# Mutational analysis of a minibinder against a Cryptosporangium polyketide cyclase family protein

The starting design is an 83-residue minibinder that lays its first strand alongside a strand of the target and rests its second and third helices on the adjoining sheet. The target is a Cryptosporangium protein of the polyketide cyclase/dehydrase and lipid transport family, possibly a single domain of it. All structures and effects on binding described here are computed, not measured.

Target sequence: MPVLCATTLIHAPADVVFDLARDVREHTASLVHTAERVVPPGRVSGLLEEGDLVCFRARHFGLPLALDARVLRVDAPRSFTDEQVRGPFRSLRHDHVFVATGAGTLMTDRIVWESPLGVVGRLADEVAVRRQLLSILTARNTHLKRRAEVRASAP

Starting design: MRLLSEQLSEDGGRTWKLFDDGTLVVEYPSDPFRPYLRRRFASLDAAAEALRGTLDPEEIELVREVYKAVKENPEFNELFRPD

The predicted pose of the binder on its target:
């Protein structure tokens, strides 16, 4: 199963970063090119808690995409985990891990997924999917870093 | 060799991968005529100095903090073990 790990250094306390990362409204603010939104019956605002459902809707390359995820575990302020319960993958799990350091917080996104495509197309699809996931993560994490660092520097 | 971090630059013009053996791979996916960079560094200090001009200062700071955390934080180090 393919794995992607992306780590972001954020100059803010781990509890600040953790709460921003699980704030549903921060997700929708980060991905302007995909028109990402959240819809019922999933949670549409507030801080994600264990057992919560989030229903993402977006457009990629003109195609509508839908992904419903459930929060499996929350271990504040160190980590939370969600997984796809409905969407384009056979399976997808996303671990969010937050490690406090002297410089701030290392926020690591670990995504493990399985594509519905057969073995023949696996390498090509894996590269394209990886690049798309990395693009989404980069946009989200750049937004979260800006938000967290502004909050931490406010008088 | 474990992949520690995979990044896309803010402008979207550069991707880079950092491995626990000191290997750094930098690619330019939007410019097929620009050569990629593949380097292996003996230490984090040598990497940070040599990467000046290739990565921006925030990216270099990230490289330093990730390698430090892998050595000093067992929970962080465990994130990168194979499934």
């Amino acid at each position: 199963m393919p794995v992607l790990c992306a780590t972001t250094l954020i100059h803010a306390p781990a509890d600040v970063v953790f709460d921003l990362a699980r704030d549903v409204r921060e997700h929708t603010a980060s991905l302007v090119h995909t028109a990402e939104r959240v819809v019922p019956p999933g949670r549409v605002s507030g801080l994600l808690e264990e057992g919560d459902l989030v229903c993402f809707r977006a457009r990629h390359f003109g195609l509508p995409l839908a992904l419903d995820a459930r929060v499996l575990r929350v271990d504040a302020p160190r980590s939370f985990t969600d997984e796809q319960v409905r969407g384009p993958f056979r399976s997808l799990r996303h671990d969010h891990v937050f490690v406090a350091t002297g410089a701030g917080t290392l926020m690591t996104d670990r995504i493990v997924w399985e594509s519905p495509l057969g073995v023949v197309g696996r390498l090509a699809d894996e590269v394209a999917v990886r690049r798309q996931l990395l693009s989404i993560l980069t946009a989200r994490n750049t937004h979260l870093k800006r938000r967290a660092e502004v909050r931490a520097s406010a008088p | 060799m474990r992949l520690l971090s995979e990044q896309l630059s803010e402008d979207g013009g550069r991707t880079w991968k950092l491995f626990d053996d000191g290997t750094l791979v930098v690619e330019y996916p939007s410019d097929p005529f620009r050569p990629y960079l593949r380097r292996r560094f003996a230490s984090l200090d040598a990497a940070a100095e040599a990467l000046r001009g290739t990565l921006d200062p925030e990216e270099i700071e990230l490289v330093r903090e990730v390698y430090k955390a892998v050595k000093e934080n067992p929970e962080f180090n465990e994130l990168f073990r194979p499934d």

In the binder's first strand, Glu6 pairs with the backbone of target Cys5 and forms a salt bridge with target Arg130, while Ser5 and Gln7 hydrogen-bond to the backbone of target Thr7. The binder's second helix covers target Thr7 to Leu9. From its third helix, Phe76, Leu79 and Phe80 meet a largely nonpolar patch that includes target Cys5, Val97, Val99 and Leu106.

Each variant is built from and compared with the parent, the best design so far. Target residues are labelled as such, and all others belong to the binder.

## p.Gln7Lys, p.Ala69Pro, p.Glu75Asp and p.Phe76Lys

This variant is predicted to bind far worse, and it cannot be placed reliably on the target. Proline may disrupt the second helix, and lysine would bring a charge to target Val99 and Leu106, but neither explanation is tested alone.

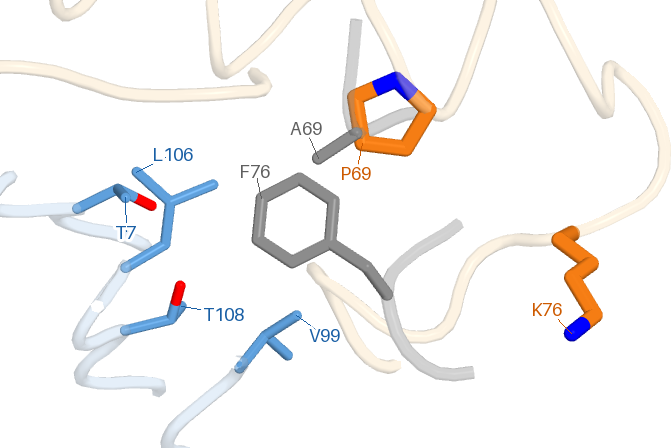
The p.Phe76Lys and p.Ala69Pro side chains are overlaid on the parent's pose near target Thr7, Val99 and Leu106, with old side chains gray, new ones orange and target residues blue. These views use one predicted model apiece and draw its polar contacts as dashes; the discussion ignores those that don't recur across predictions.

## p.Glu6Asn, p.Glu75Asn, p.Phe80Ala and p.Arg81Tyr

Predicted affinity is lower. Asn6 retains the backbone pairing but no longer reaches target Arg130 or Leu134, and Asn75 gives up the salt bridge to target Arg78. Tyr81 takes over from Phe80 against target Cys5, apparently without making up for the losses.

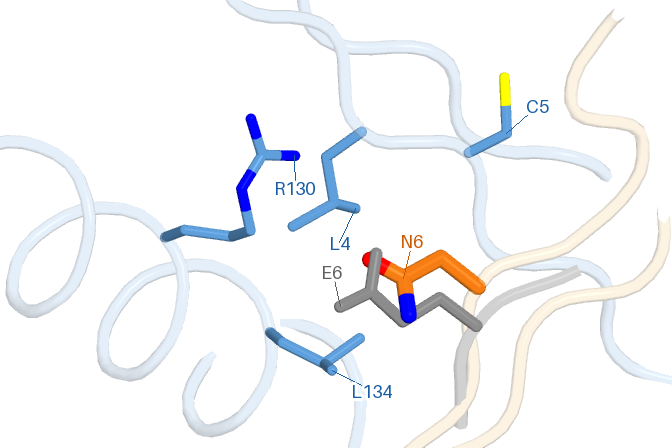
The p.Glu6Asn site is shown with target Cys5, Arg130 and Leu134.

## p.Leu4Arg, p.Glu6Gln, p.Val66Glu and p.Leu79Ile

These mutations together are expected to hurt. Gln6 still lies against target Leu134 but, being neutral, cannot form the salt bridge to target Arg130. Ile79 loses touch with target Thr108, while Glu66 gains a hydrogen bond to target Thr7.

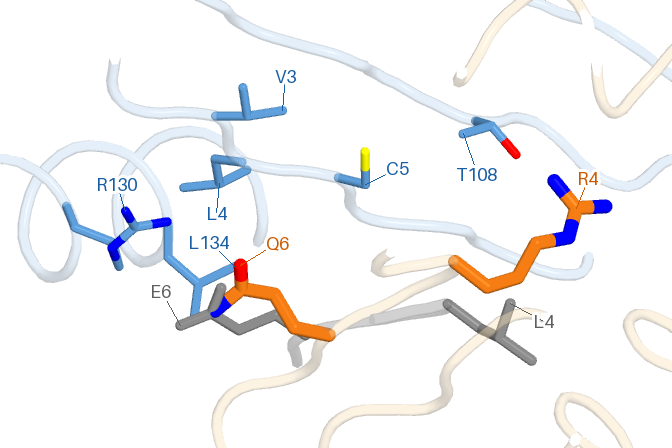
The p.Glu6Gln and p.Leu4Arg sites appear beside target Cys5, Arg130 and Leu134.

## p.Glu58Asp, p.Leu62Asn and p.Phe76Tyr

The predicted effect is negative. Leu62 covers target Thr7, Thr8 and Leu9 in the parent, whereas Asn62 finds no stable partner here. Tyr76 adds hydrogen bonds to target Thr7 and Thr108, so the cost may lie in the lost packing.

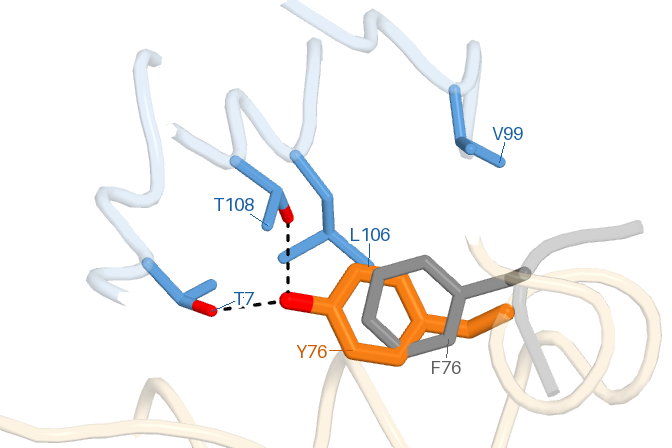
The p.Phe76Tyr site is shown among target Thr7, Val99, Leu106 and Thr108.

## p.Glu10Pro, p.Glu58Gln, p.Phe76Leu and p.Asp83Glu

This combination is predicted to weaken binding. Leu76 reaches only target Val99, where the aromatic ring also spans target Thr7 and Leu106. The salt bridges from position 10 to target Arg146 and from position 83 to target Arg110 disappear as well.

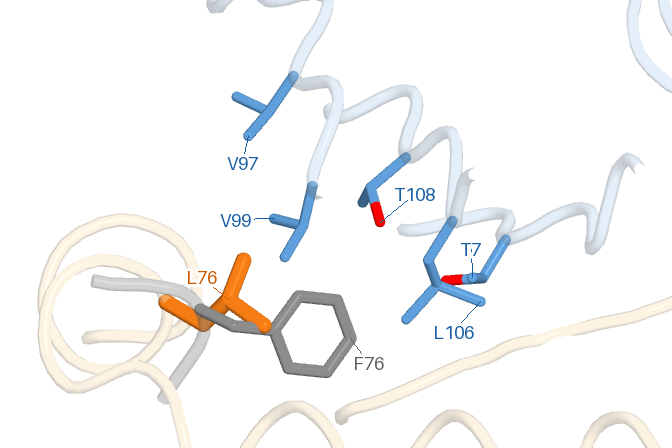
Target Thr7, Val99 and Leu106 surround the p.Phe76Leu site.

## p.Phe76Val

On its own, this mutation lowers predicted affinity. Valine stays against target Val99 but leaves target Thr7 and Leu106. Hydrophobicity alone therefore seems insufficient at position 76, where the side chain probably needs the breadth of a ring.

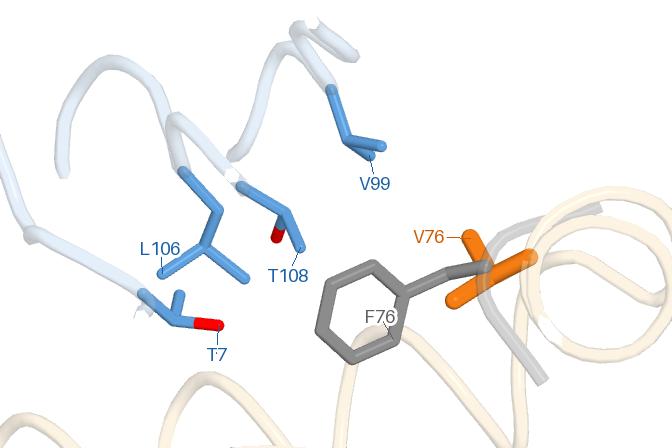
The p.Phe76Val site is drawn with target Thr7, Val99 and Leu106.

## p.Leu4Tyr, p.Glu10Leu and p.Asp83Trp

The variant is predicted to bind worse. Trp83 exchanges a salt bridge for broad packing over target Met1, Val3, Arg110 and Val112. However, Leu10 lets go of target Thr142 and Arg146, and Ser5 loses its bond to the target strand.

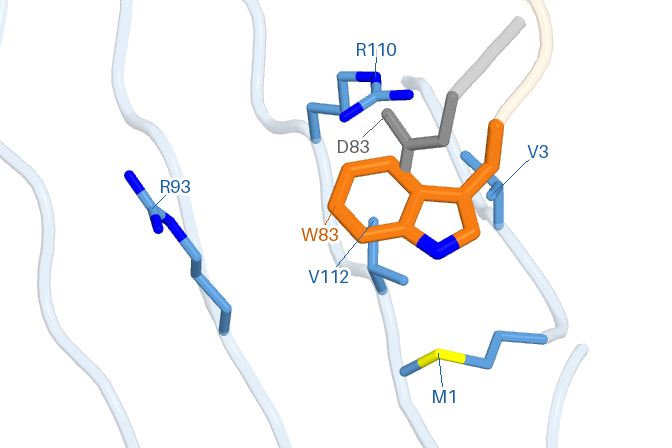
The p.Asp83Trp site faces target Met1, Val3, Arg110 and Val112.

## p.Glu6Ser, p.Leu62Val and p.Phe76Tyr

Predicted affinity falls. Ser6 preserves only the backbone pairing, without the glutamate's reach to target Arg130 and Leu134, and the shorter Val62 merely grazes the target strand. Tyr76 again hydrogen-bonds to target Thr7 and Thr108, but these losses may mask its contribution.

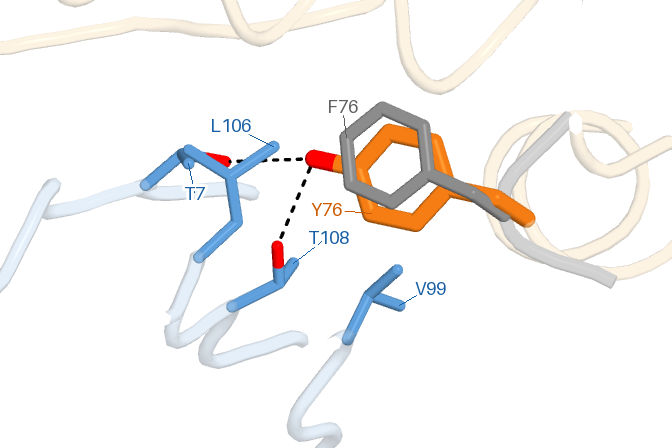
The p.Phe76Tyr site lies near target Thr7, Val99 and Thr108.

## p.Ser5His, p.Thr23Ser and p.Phe76Ala

This set is expected to hurt. Ala76 scarcely reaches target Val99 and Leu106, consistent with a need for bulk there. His5 keeps the bond to the backbone of target Thr7, but the binder shifts and Gln7 loses its own.

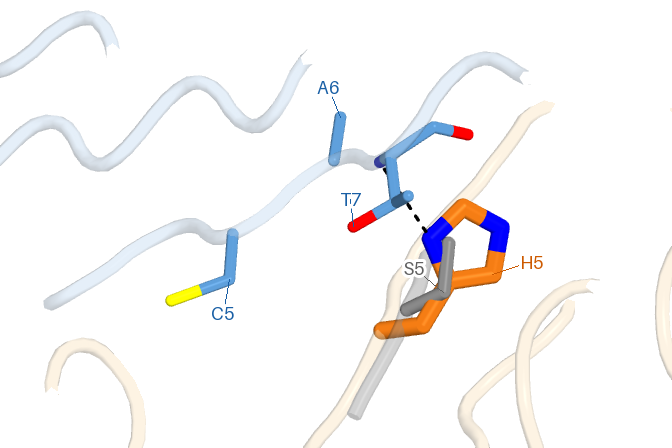
The p.Ser5His site is shown alongside target Cys5, Ala6 and Thr7.

## p.Gln7Asn, p.Glu58Asp, p.Leu62Asn and p.Asp83Ala

This variant is predicted to bind better and becomes the parent. Asn7 retains the hydrogen bond to the backbone of target Thr7, and Asn62 now bonds to that backbone too while resting on target Leu9. Ala83 trades the salt bridge to target Arg110 for nonpolar contact with target Val3 and Val112.

The same mutations at positions 58 and 62 appeared in an earlier, unfavorable variant, where Asn62 had no partner. Its value thus seems to depend on context, and no single mutation can be credited.

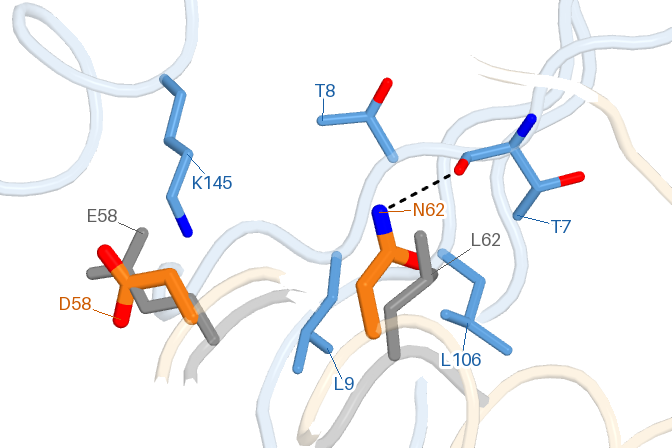
The p.Leu62Asn and p.Glu58Asp sites are drawn with target Thr7, Leu9 and Lys145.

## p.Leu8Tyr, p.Glu65Lys, p.Val66Ile and p.Leu79Ala

Predicted affinity is much lower. Tyr8 meets the same target helix residues as leucine, but Ala79 surrenders packing on target Val97 and Thr108, and Lys65 withdraws from target Leu9 and Ala103. The binder moves and Asn7 loses its hydrogen bond, perhaps because both helices are less well supported.

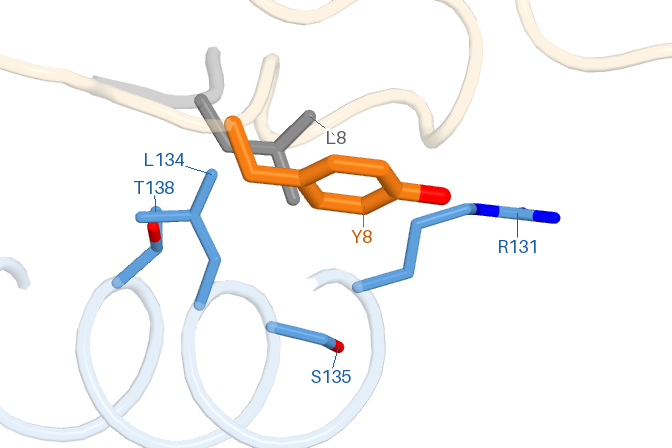
The p.Leu8Tyr site sits beside target Leu134, Ser135 and Thr138.

## p.Asp58Ser, p.Asn62Asp and p.Pro82Lys

The predicted effect is negative. Unlike asparagine, aspartate has no side-chain hydrogen to donate to a backbone carbonyl, which may explain why Asp62 detaches from target Thr7. Asn7 also loses its bond there, while positions 58 and 82 have little contact to lose.

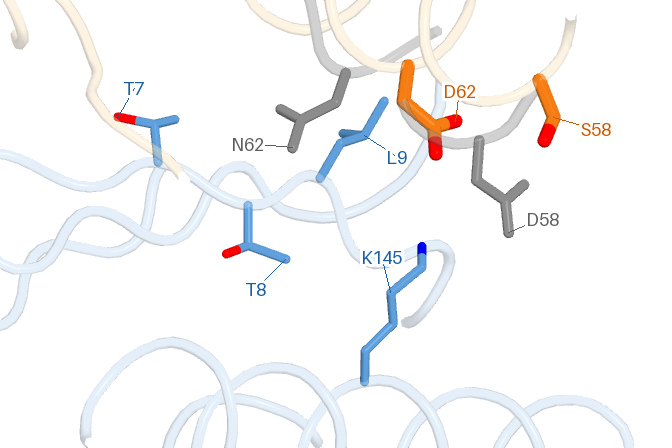
The p.Asn62Asp and p.Asp58Ser sites appear with target Thr7, Leu9 and Lys145.

## p.Leu8Tyr, p.Glu61Met, p.Asn62Asp and p.Phe80Leu

These mutations are predicted to weaken binding greatly, and no dependable binding arrangement emerges. All alter interface residues, including Glu61, which bonds to target His11 in the parent, and Phe80, which covers target Cys5. Their separate costs cannot be resolved.

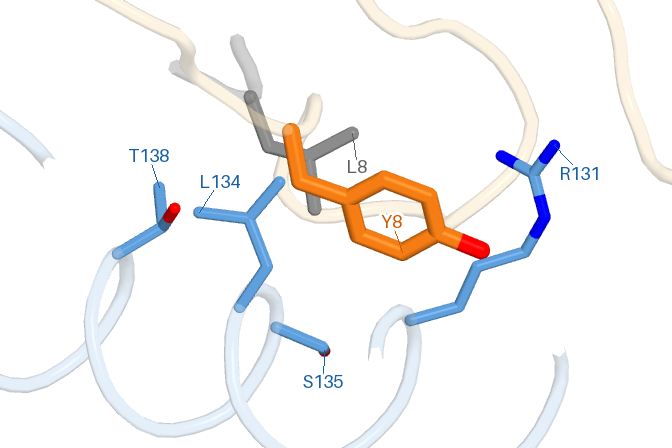
The p.Leu8Tyr site is shown with target Arg131, Leu134, Ser135 and Thr138.

## p.Asn7Ile, p.Glu65Val and p.Phe76Gln

The variant is predicted to bind far worse. Isoleucine cannot reproduce the hydrogen bond of Asn7, and the binder shifts so that Glu6 pairs with target Thr7 and leaves target Leu134. Gln76 still meets target Val99 and Leu106 and bonds to target Thr108, so the displaced strand may be the larger problem.

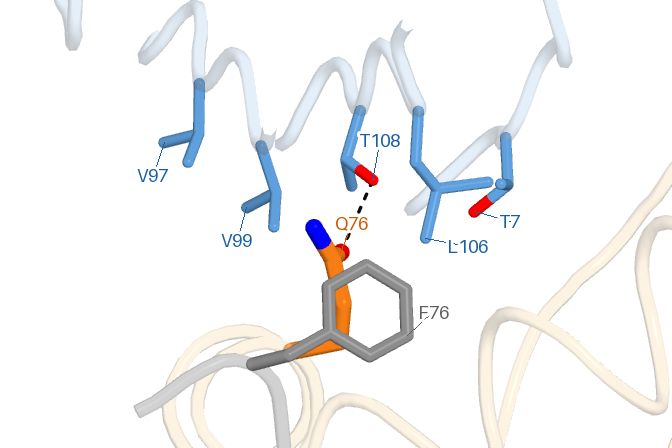
The p.Phe76Gln site is drawn among target Val99, Leu106 and Thr108.

## p.Pro29Leu

This single mutation is predicted to strengthen binding and is carried forward. Pro29, in the third strand, has no lasting target contact, whereas leucine lies against target Arg131. Arginine's long aliphatic stem suits a nonpolar partner, although removing proline may also relax the binder's strand.

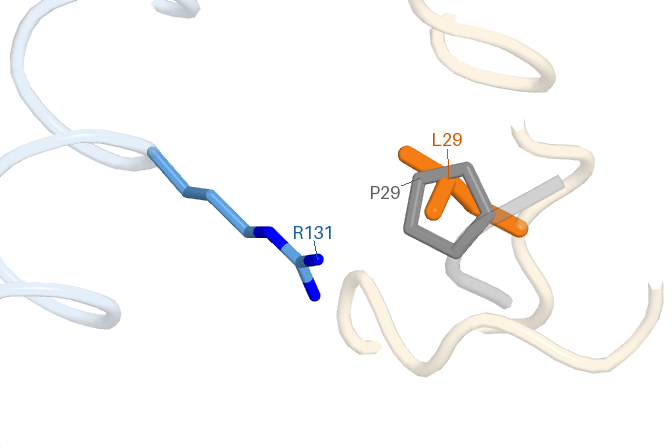
The p.Pro29Leu site is shown next to target Arg131.

## p.Asn62Val, p.Phe76Met and p.Arg81Lys

The predicted effect is strongly negative. Val62 touches target Thr7 but cannot hydrogen-bond through its side chain, Met76 loses target Leu106, and Lys81 lacks the parent's backbone bond to target Arg110. The interface appears to loosen in several places at once.

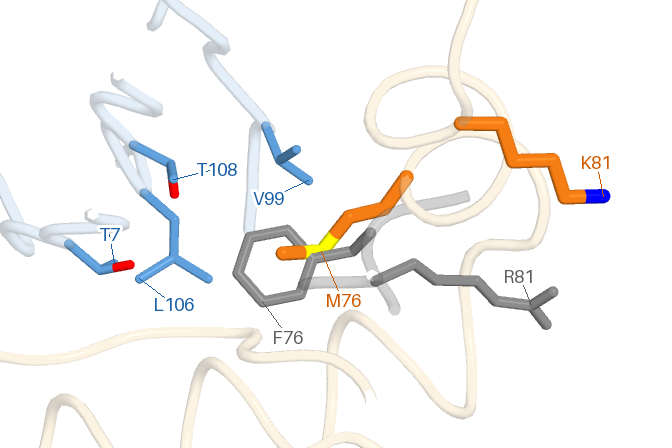
The p.Phe76Met and p.Arg81Lys sites appear with target Val99, Leu106 and Thr108.

## p.Ser5Gln, p.Asn62His, p.Ala69Val and p.Leu79Tyr

Together these mutations are expected to hurt substantially. His62 keeps the bond to the backbone of target Thr7, Val69 reaches target Val99 and Leu106, and Tyr79 extends to target Asp95 while leaving target Thr108. Leu8 loses a backbone bond to target Thr138, but the contacts do not explain so large a decline.

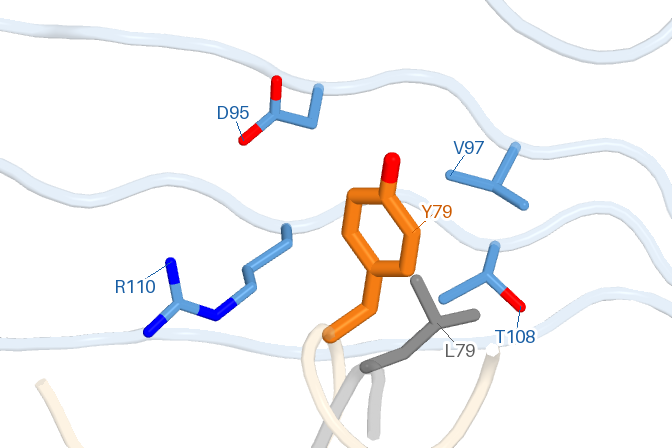
The p.Leu79Tyr site is drawn with target Asp95, Val97, Thr108 and Arg110.

## p.Val66Thr

Predicted affinity is lower with this mutation alone. Threonine keeps valine's packing on target Thr7 and adds a hydrogen bond to it, so lost contacts are not the explanation. The cost of burying a hydroxyl may exceed the bond's return.

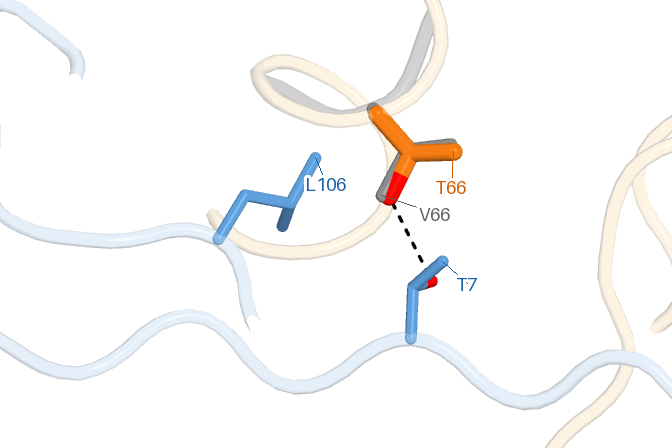
The p.Val66Thr site lies beside target Thr7 and Leu106.

## p.Tyr28Phe, p.Val63Ala and p.Phe76Tyr

This variant is predicted to bind better, and its mutations are retained. Tyr76 preserves the ring's packing on target Val99 and Leu106 and adds a hydrogen bond to target Thr108, while Glu75 regains its salt bridge to target Arg78.

The earlier tyrosine variants lost packing at position 62, whereas this one retains the contacts of Asn62. Positions 28 and 63 do not engage the target but could act through the fold, so tyrosine's share remains uncertain.

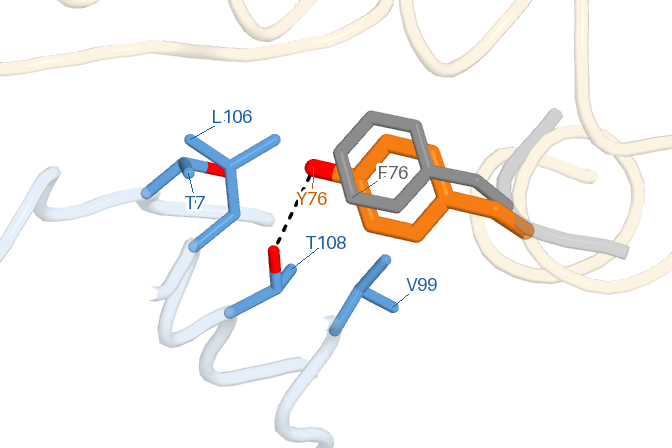
The p.Phe76Tyr site is shown with target Val99, Leu106 and Thr108.

## The resulting design

The best design overall carries p.Gln7Asn, p.Tyr28Phe, p.Pro29Leu, p.Glu58Asp, p.Leu62Asn, p.Val63Ala, p.Phe76Tyr and p.Asp83Ala. It is predicted to bind far better than the starting design, and its interface is modelled with confidence. In this model, Glu27 and Phe33 engage target Arg131 in place of Leu29, so the leucine's benefit may be partly indirect.

Final design: MRLLSENLSEDGGRTWKLFDDGTLVVEFLSDPFRPYLRRRFASLDAAAEALRGTLDPDEIENAREVYKAVKENPEYNELFRPA

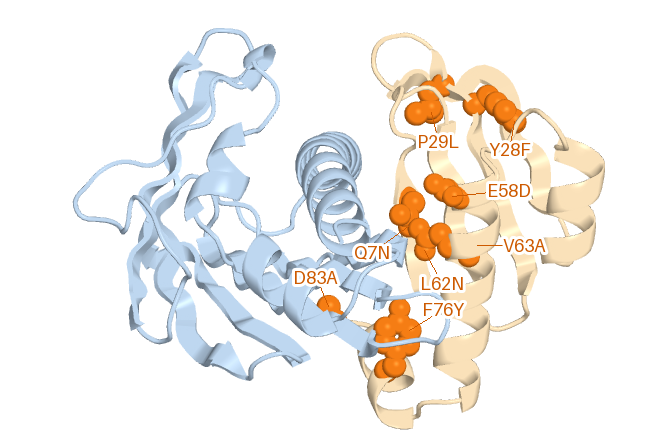
The final complex shows the target in pale blue, the binder in pale orange and side chains that differ from the start as orange spheres.

## What the target asks of a binder

The predictions favor a binder that holds the target strand around Cys5 and Thr7. Glu6 supplies backbone pairing and a charge matched to target Arg130, while Ser5, Asn7 and Asn62 supply hydrogen bonds to target Thr7. Leu8 rests on the target helix, and Glu61 and Glu65 flank target Leu9.

On the sheet, they favor an aromatic ring at position 76 over target Val99 and Leu106, with tyrosine also able to reach target Thr108. Leu79 and Phe80 extend this nonpolar cover, and valine is preferred to threonine at position 66. Leucine is preferred to proline at position 29, and alanine at 83 is compatible with target Val3 and Val112.

The predictions argue against small or non-aromatic residues at 76, loss of the charge at 6, aspartate at 62 and replacement of Leu8 or Leu79, though most of this evidence comes from combined mutations. Extra hydrogen bonds or bulk do not by themselves raise predicted affinity.